Designing a minibinder against an ATP synthase delta/epsilon subunit domain

A surface built largely from beta strands poses two chemical problems for a binder. Nonpolar side chains must be covered by groups of matching shape, and any polar group buried in the process needs a hydrogen-bond partner to replace the water it loses. The target here is the ATP synthase F1 complex delta/epsilon subunit N-terminal domain-containing protein from the Microgenomates group, and the binder is a 94-residue miniprotein.

Target sequence: MNMTDELLTVEISSPDKQIWHGTAESVSSENSAGVFDILPFHANFITIIEDKPIKIKTLDKTEEFKFANSILYVSLNKVLIYTL

Starting binder sequence: ERRRRRYHDVIGFRVEDPGGEEIEFYARRSGGSALETLSAGLPRLKRLLEALLAAAERSENEARRRDNVRMLRRALDIVDFAMPSVAAARAAEQ

Structure prediction before any mutation:
């Protein structure tokens, strides 16, 4: 079974630099609605994340980031996280 | 240890942008109507996106500037499309 066909592409950026880029099995965080998980083939989604951990589960390990304010945008298996 | 709020304290609002993509917004219900809460939240999201866009347009890296500006303009278009729909839904609520 080819598990790599079901991966997200994830980018974390600020106006001045790319903070992180890679593929992931999932992205998890929390907004005003509560905890959420983004898996491949997730519906389109946009939210604000305020001072909550963003966890990116890759095939090797889980990366974790935290920003005072960020925008998370999901489309077509791509997760874009943009912060200042 | 604090209990999490139940899912009925959280209201989702779904819109479809002009390209046919469906976008979900969530607002926490806190002493007001769900549409009132969401209506207040979308302008805040718009202002943050505008600040990020202004900063991205000043980037010296042309490839990153192009990609970031495109993404932020897309997100702003979605928010701008959603705001009238939320306002109309709120107006219909008596």
């Amino acid at each position: 079974m080819n598990m790599t066909d079901e991966l997200l592409t994830v980018e974390i950026s600020s106006p001045d630099k790319q903070i992180w880029h890679g593929t992931a099995e999932s992205v998890s965080s929390e907004n005003s609605a509560g905890v959420f998980d983004i898996l491949p083939f997730h519906a389109n989604f946009i939210t604000i994340i305020e001072d909550k951990p963003i966890k990116i589960k890759t095939l090797d390990k889980t990366e974790e980031f935290k920003f005072a304010n960020s925008i998370l945008y999901v489309s077509l298996n791509k997760v874009l996280i943009y912060t200042l | 240890e604090r209990r999490r709020r139940r899912y009925h304290d959280v209201i989702g609002f779904r819109v479809e942008d002009p390209g046919g993509e469906e976008i979900e917004f969530y607002a926490r219900r806190s002493g007001g109507s769900a549409l009132e809460t969401l209506s207040a939240g979308l302008p805040r999201l718009k202002r943050l996106l505008e600040a990020l866009l202004a900063a991205a347009e000043r980037s010296e890296n042309e490839a990153r500037r192009r990609d970031n500006v495109r993404m932020l303009r897309r997100a702003l278009d979605i928010v701008d499309f959603a705001m009238p729909s939320v306002a109309a839904a709120r107006a219909a609520e008596q």

All structures and effects on binding described here come from computation, not from measurement. Each round applies a set of replacements to the parent sequence, the best binder so far, and is compared with it. Replacements always refer to the binder, and those made together cannot be credited individually.

Round 1. E24M in strand 2, L45H in helix 1 and I78L in helix 2 are predicted to weaken binding. Neither the starting binder nor this variant can be placed reliably on the target, so contacts offer no explanation. The starting sequence remains the parent.

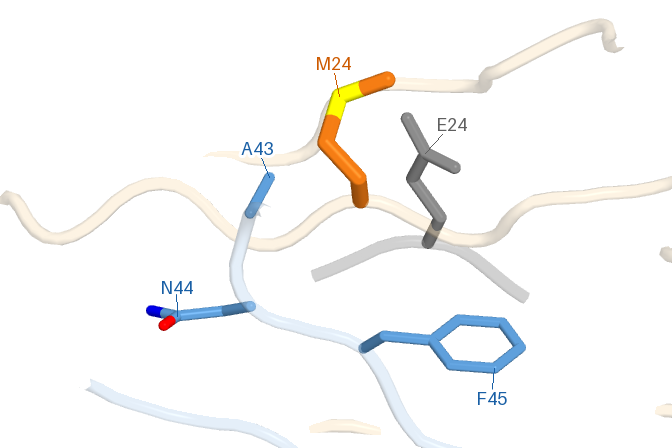
E24M near target Ala43, Asn44 and Phe45, with the old side chain in gray, the new one in orange and target residues in blue. Here and below, any dashes link polar atoms that lie close in one sampled model; the text counts only contacts that most of the models share.

Round 2. With Y26Q in strand 2, T37I in helix 1 and A75I in helix 2, computed binding goes up sharply. A well-defined complex now appears, in which binder Gln26 lies against target Phe45 and binder Ile75 meets target Ile46 and Tyr73. Binder Ile37 makes no consistent contact. Isoleucine offers much more nonpolar surface than alanine, which plausibly helps anchor helix 2. All three replacements enter the parent sequence.

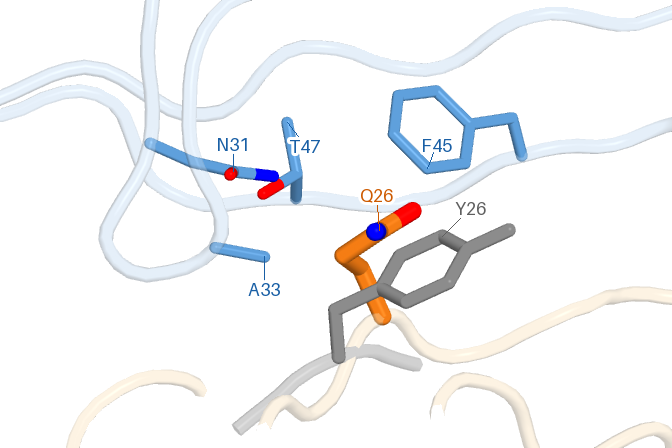
Y26Q with target Asn31, Ala33, Phe45 and Thr47.

Round 3. I23V in strand 2, G41Y in helix 1 and R74H in helix 2 are expected to enhance affinity. Binder Val23 keeps isoleucine's contacts with target Asn44 and Ile46 and adds Phe45. Where glycine had no stable contact, binder Tyr41 rests on target Ile48 and hydrogen-bonds to its backbone. Binder His74 both lies against and hydrogen-bonds to target Tyr73, which arginine only grazed. These rings, each combining flat surface with a polar group, appear to outweigh the lost contacts of binder Arg28 with target Ala33 and binder Leu48 with target Ser70. The variant becomes the parent sequence.

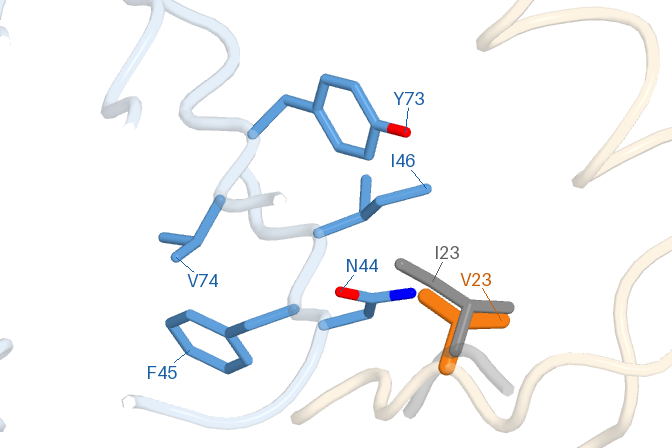
I23V with target Asn44, Phe45, Ile46 and Tyr73.

Round 4. F25V in strand 2 and I75Y in helix 2 are predicted to weaken binding greatly. In the parent, binder Phe25 and Ile75 both touch target Ile46, and Ile75 also reaches target Tyr73 and Tyr82. The variant has no reliable bound arrangement. Valine may leave a gap, or tyrosine may crowd the target's rings. The parent sequence is retained.

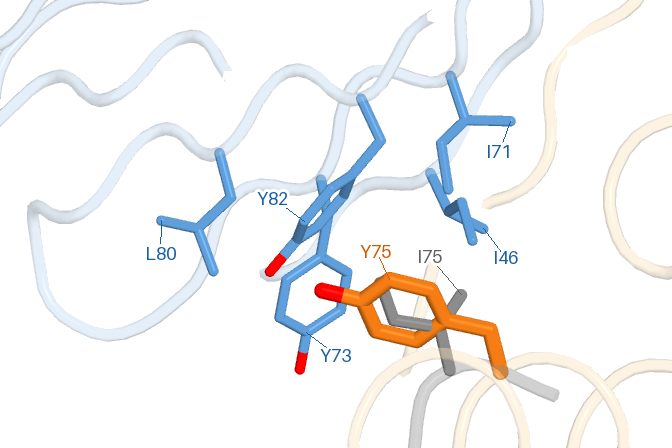
I75Y with target Ile46, Tyr73, Leu80 and Tyr82.

Round 5. Q26E in strand 2, with R64L and I75L in helix 2, leaves computed binding essentially unchanged. Like glutamine, binder Glu26 hydrogen-bonds to target Asn31 and touches Phe45. Binder Leu64 lies along target Asp16 and Lys17, giving up arginine's hydrogen bond to the Lys17 backbone and its contact with Gln18. Binder Leu75 keeps only Tyr73 of isoleucine's target partners, while binder His74 loses its hydrogen bond and Val23 its contact with target Phe45. Gains and losses may cancel, and nothing is carried forward.

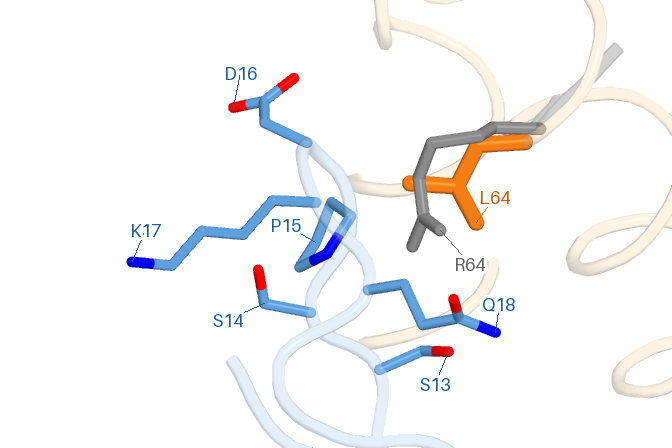
R64L with target Pro15, Asp16, Lys17 and Gln18.

Round 6. Computed binding goes down steeply with R64E, N68A and M71F, all in helix 2. Binder Glu64 loses arginine's backbone hydrogen bond and brings a negative charge beside target Asp16, a possible repulsion despite the neighboring Lys17. Binder Ala68 still touches target Tyr82, and Phe71 keeps methionine's contacts with target Tyr73, Leu80 and Tyr82. Binder Ile75, however, parts from Tyr82, and target Pro15 exchanges binder Ala55 for Ser59, suggesting a shifted fit. The variant is discarded.

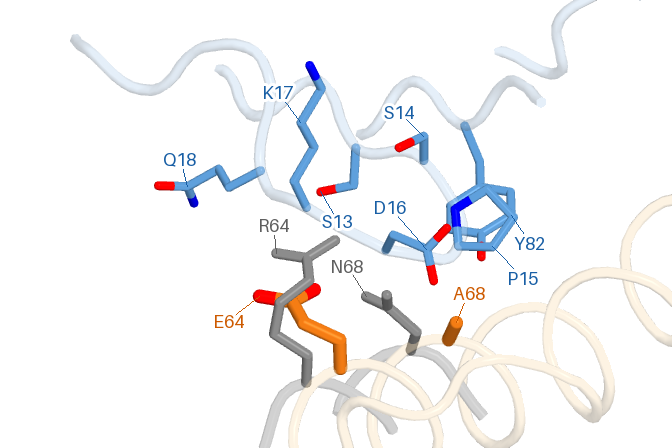
R64E and N68A with target Pro15, Asp16, Lys17 and Tyr82.

Round 7. S59N in a binder loop and M71I in helix 2 are expected to reduce affinity. Binder Asn59 preserves serine's hydrogen bond to the backbone of target Pro15. Binder Ile71 keeps target Leu80 and Tyr82 but no longer reaches Tyr73, and binder Ile75 again loses Tyr82. The long, flexible methionine probably spans this patch better than a short, branched side chain. The parent sequence stands.

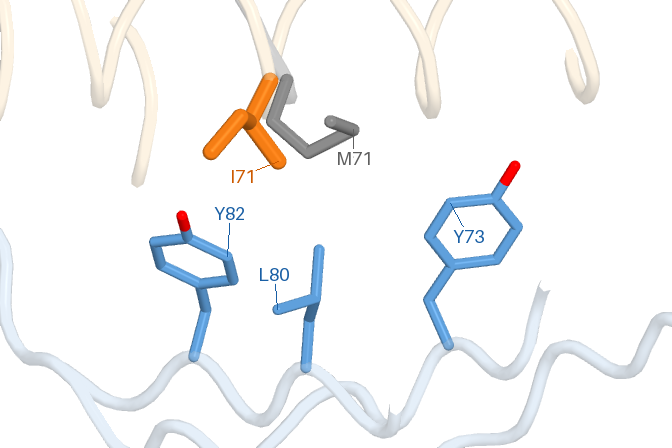
M71I with target Tyr73, Leu80 and Tyr82.

Round 8. Q26T in strand 2, with M71F and H74N in helix 2, is predicted to weaken binding. Binder Thr26 still hydrogen-bonds to target Asn31 but falls short of Phe45. Binder Phe71 keeps methionine's partners, whereas Asn74 loses both of histidine's interactions with target Tyr73. Binder Asn68 gains a hydrogen bond to target Tyr82, but binder Arg64, Ile75 and Ile78 lose target Gln18, Tyr82 and Tyr73, respectively. Poorer coverage of the aromatic rings is a likely cause, and the replacements are dropped.

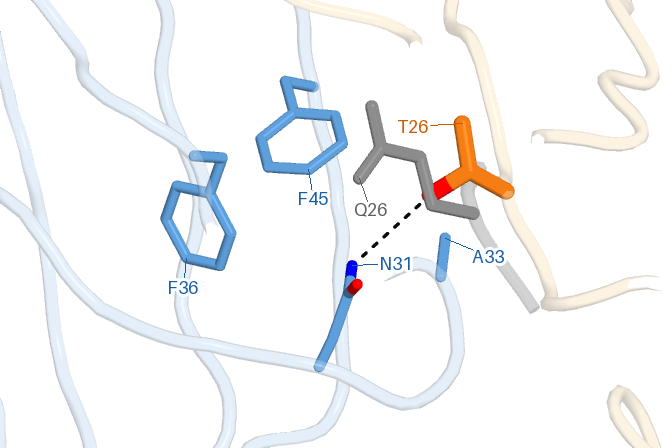
Q26T with target Asn31, Ala33, Phe36 and Phe45.

Round 9. L45V in helix 1 and R64L in helix 2 are predicted to strengthen binding. Binder Val45 keeps leucine's contact with target Ile48 and releases Ile46, while binder Leu48 regains target Ser70. The smaller side chain may let helix 1 settle more closely. Binder Leu64 again trades arginine's hydrogen bond and Gln18 contact for a position along target Asp16 and Lys17, whose methylene groups offer nonpolar surface. R64L also appeared in the neutral round 5, so its own contribution is uncertain. Both replacements join the parent sequence.

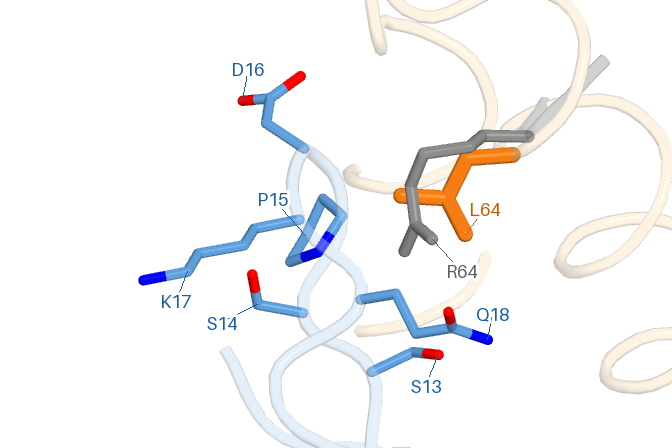
R64L with target Pro15, Asp16, Lys17 and Gln18.

Round 10. With R5I in a loop, F25L in strand 2 and A56L in helix 1, computed binding goes down. Binder Ile5 brushes target Asp37, where arginine had no lasting contact, and Leu56 covers target Pro15 more fully than alanine. Binder Leu25, however, loses phenylalanine's contact with target Ile46. The hydrogen bond from binder Gln26 to target Asn31 also disappears, as does the contact of binder Ile75 with target Tyr82. Together with round 4, this suggests that position 25 needs its large ring. The parent is kept.

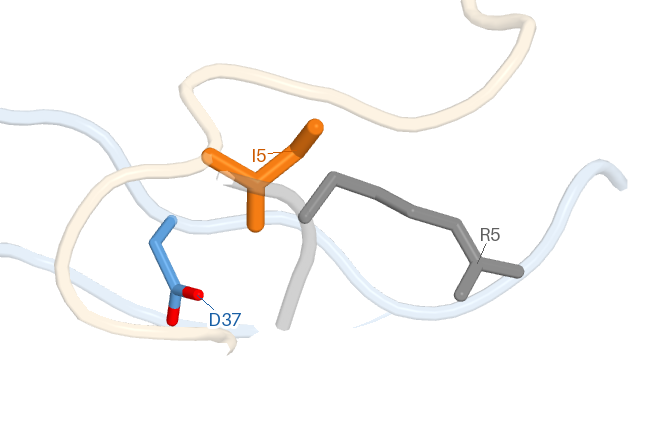
R5I near target Asp37, with the old binder superimposed on the new pose.

Round 11. R28V in strand 2 and L72V in helix 2 are expected to reduce affinity substantially. Binder Arg28 only skims target Ser32 and Ala33, and valine skims Ala33 alone. Binder Val72 touches target Tyr82 as leucine did, although binder Met71 loses target Tyr73. These small changes do not account for so large an effect. Valine's poor helix propensity might contribute at position 72. Neither replacement is adopted.

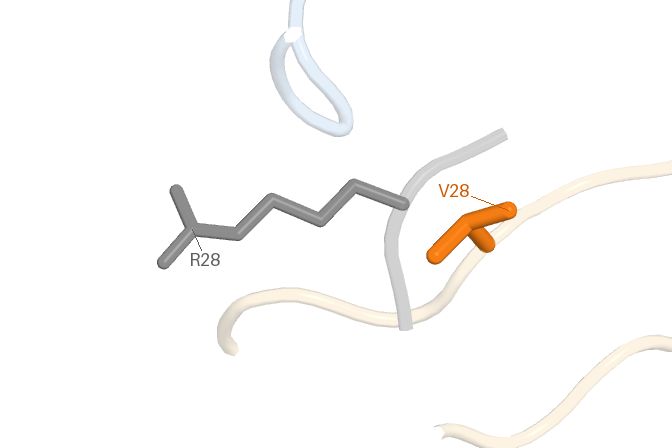
R28V with the old binder superimposed on the new pose and no target residue close enough to be drawn.

Round 12. Computed binding goes down with R5Q in a loop and N68Y and I75L in helix 2. Binder Gln5 makes a marginal new contact with target Asp37. Binder Tyr68 extends beyond asparagine's partner, target Tyr82, to Ser13, Ser14 and Pro15, and hydrogen-bonds to the Thr83 backbone. Meanwhile binder Leu75 keeps target Ile46 and Tyr73 but loses Tyr82, and binder Ile78 loses Tyr73. The added contacts apparently do not compensate for a looser fit further along the helix. The parent sequence is unchanged.

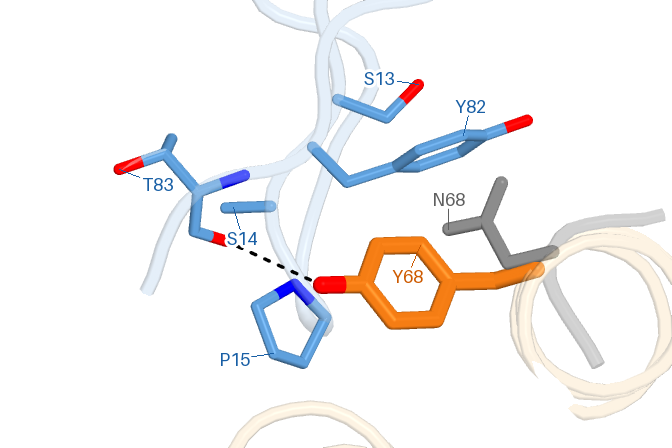
N68Y with target Ser13, Ser14, Pro15, Tyr82 and Thr83.

Round 13. R28Q in strand 2, L49F in helix 1 and S59N in a loop are predicted to weaken binding severely. In the parent, binder Arg28 lightly touches target Ser32 and Ala33, Leu49 sits against target Ile71, and Ser59 hydrogen-bonds to target Asp16 and the Pro15 backbone. The variant cannot be positioned with confidence. Crowding by phenylalanine is one possibility, although both rounds that replace Arg28 fare very poorly. The variant is set aside.

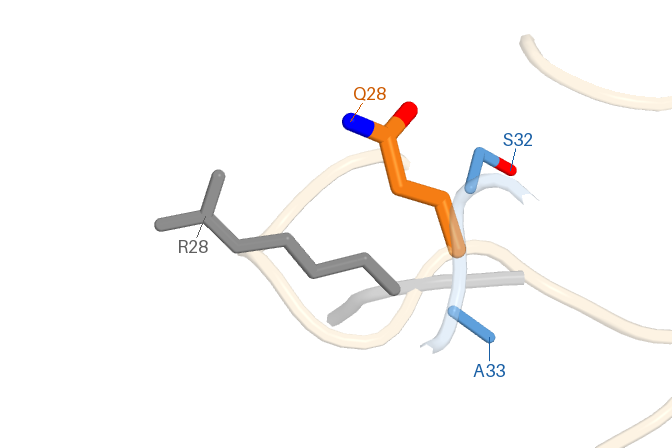
R28Q with target Ser32 and Ala33.

Round 14. R5I in a loop, V23L in strand 2 and I75Y in helix 2 are expected to reduce affinity greatly. Binder Arg5 has no regular target partner, but Val23 touches target Asn44, Phe45 and Ile46, and Ile75 bridges target Ile46, Tyr73 and Tyr82. No dependable complex is obtained after the replacements. Both variants carrying Tyr75 behave this way, which suggests, without isolating the cause, that the ring is too bulky. The parent sequence stays.

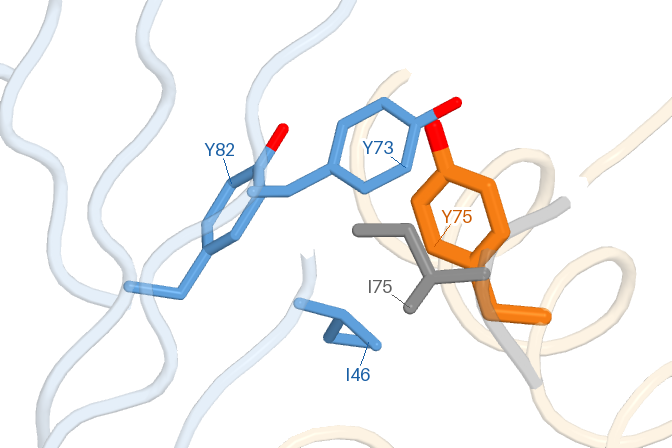
I75Y with target Ile46, Tyr73 and Tyr82.

Round 15. V10I in strand 1, with L64A and N68L in helix 2, is predicted to weaken binding. Binder Ile10 touches target Ala33 as valine did, and Leu68 adds target Pro15 to asparagine's contact with Tyr82. Binder Ala64 loses leucine's contacts with target Asp16 and Lys17, presumably because a methyl group cannot reach them. This is the most evident loss, and the replacements are not kept.

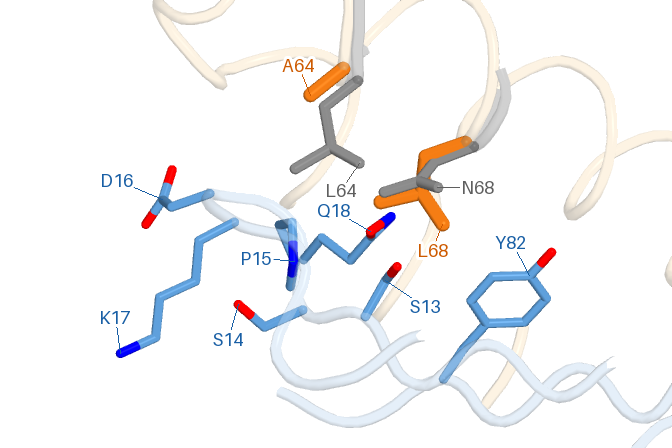
N68L and L64A with target Pro15, Asp16, Lys17 and Tyr82.

Round 16. E24R in strand 2, with R44Q and L49V in helix 1, has no appreciable effect on predicted affinity. Binder Arg24 loses glutamate's contact with target Phe45 but retains the backbone-to-backbone hydrogen bonds with target Asn44 and Ile46, which need no particular side-chain charge. Binder Gln44 stays against target Ile48 without arginine's salt bridge to Glu50, so that ion pair appears dispensable. Binder Val49 still meets target Ile71, while binder Ile75 loses target Ile46. The parent is retained.

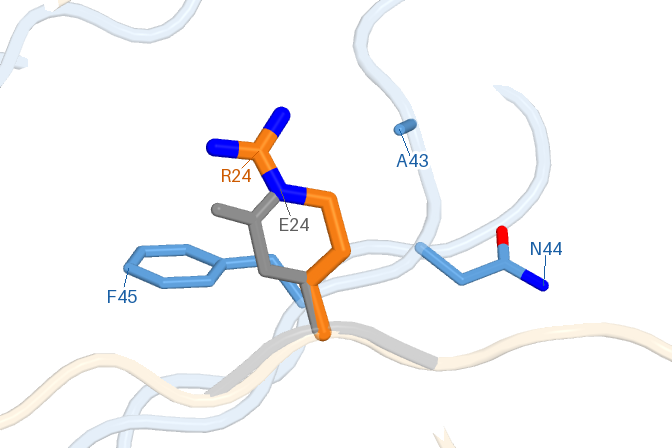
E24R with target Ala43, Asn44 and Phe45.

Round 17. With Q26D in strand 2 and L52A in helix 1, computed binding goes down. Binder Asp26 preserves glutamine's interactions with target Asn31 and Phe45. Binder Ala52 keeps only target Tyr82, whereas leucine also covered Ile71, Thr83 and Leu84. Binder Leu48 loses target Ser70 and binder Ile75 loses target Tyr82. A new hydrogen bond from binder Glu21 to target Asn44 seems insufficient to offset the vacated nonpolar space. The variant is discarded.

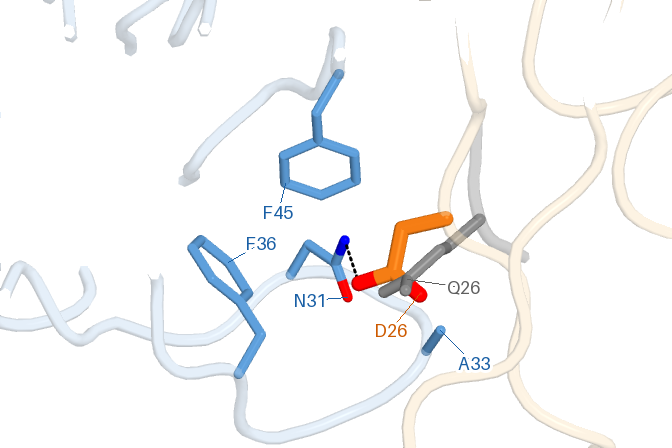
Q26D with target Asn31, Ala33, Phe36 and Phe45.

Round 18. V23S in strand 2 and N68D in helix 2 are expected to reduce affinity. Binder Ser23 only grazes target Asn44 and Ile46 and loses Phe45, all of which valine contacts. Serine is smaller, more polar and less inclined to form strands, any of which could matter here. Binder Asp68 stays on target Tyr82, though a charge there may be costly to desolvate. The parent sequence is kept.

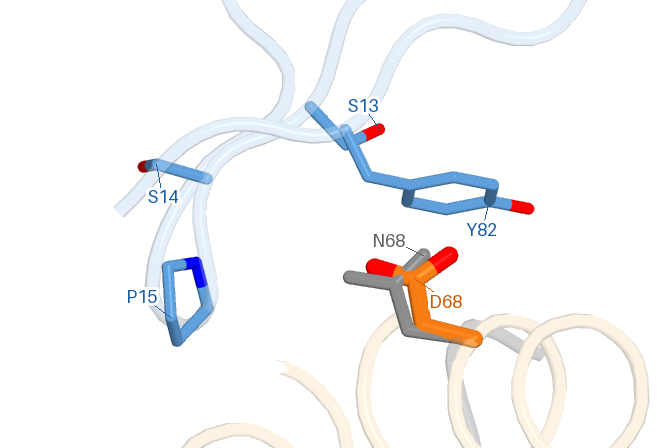
N68D with target Ser13, Ser14, Pro15 and Tyr82.

Round 19. Computed binding holds about level with E22L in strand 2, L48F in helix 1 and E60D in a loop. Binder Leu22 only brushes target Asn44, losing the backbone hydrogen bond seen with glutamate. Binder Phe48 keeps target Asn69, Ser70 and Ile71 and exchanges target Ile48 for Leu84, suggesting room for a larger side chain. Binder Asp60, like glutamate, scarcely meets target Asp16. Nothing is carried forward.

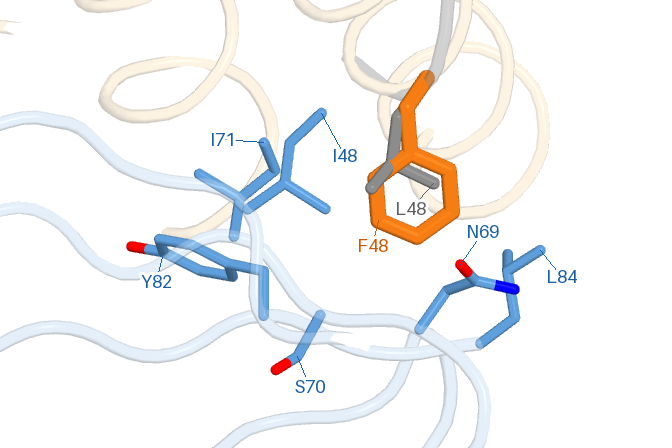
L48F with target Ile48, Asn69, Ser70, Ile71 and Leu84.

The best design is the parent sequence established in round 9, carrying I23V, Y26Q, T37I, G41Y, L45V, R64L, R74H and A75I. Its interface is modelled with confidence, and it is predicted to bind far more strongly than the starting binder.

Final binder sequence: ERRRRRYHDVIGFRVEDPGGEEVEFQARRSGGSALEILSAYLPRVKRLLEALLAAAERSENEALRRDNVRMLRHILDIVDFAMPSVAAARAAEQ

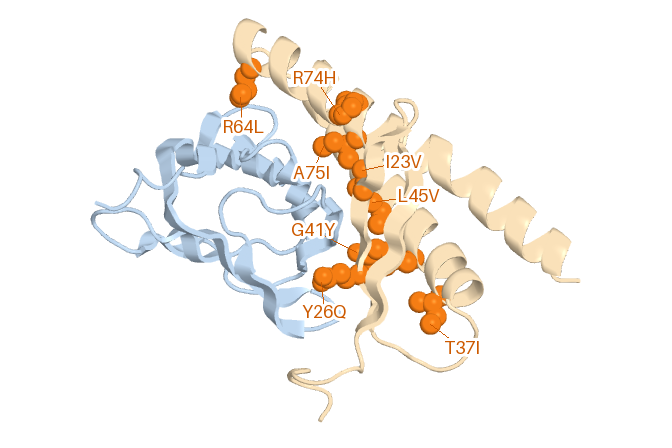
The whole final complex, with the target in pale blue, the binder in pale orange and side chains that differ from the start as orange spheres.

The predictions favor a binder that pairs a strand with the target backbone at Asn44 and Ile46 and covers the adjoining nonpolar surface with two helices. On the binder's strand, they favor a small branched residue at 23, phenylalanine at 25 against target Ile46, and glutamine, or possibly glutamate, at 26 to reach target Asn31 and Phe45. On helix 1, they favor Tyr41 and a compact Val45 against target Ile48, and leucine at 52 across target Ile71, Tyr82, Thr83 and Leu84. On helix 2, binder Met71, His74, Ile75 and Ile78 together cover target Ile46, Tyr73, Leu80 and Tyr82, with isoleucine preferred at 75. Binder Ser59 supplies hydrogen bonds at target Pro15 and Asp16, and Leu64 lies along target Asp16 and Lys17.

Binder positions 22, 24, 44, 48 and 60 appear more tolerant. Since every round combines replacements, the cautions are inferences. The predictions disfavor new aromatic rings at binder positions 49, 71 and 75, smaller side chains at 25, 52 and 72, serine at 23, alanine or glutamate at 64, and replacing Arg28. They also suggest that extra contacts at position 68 are not worth loosening the fit around target Tyr73 and Tyr82.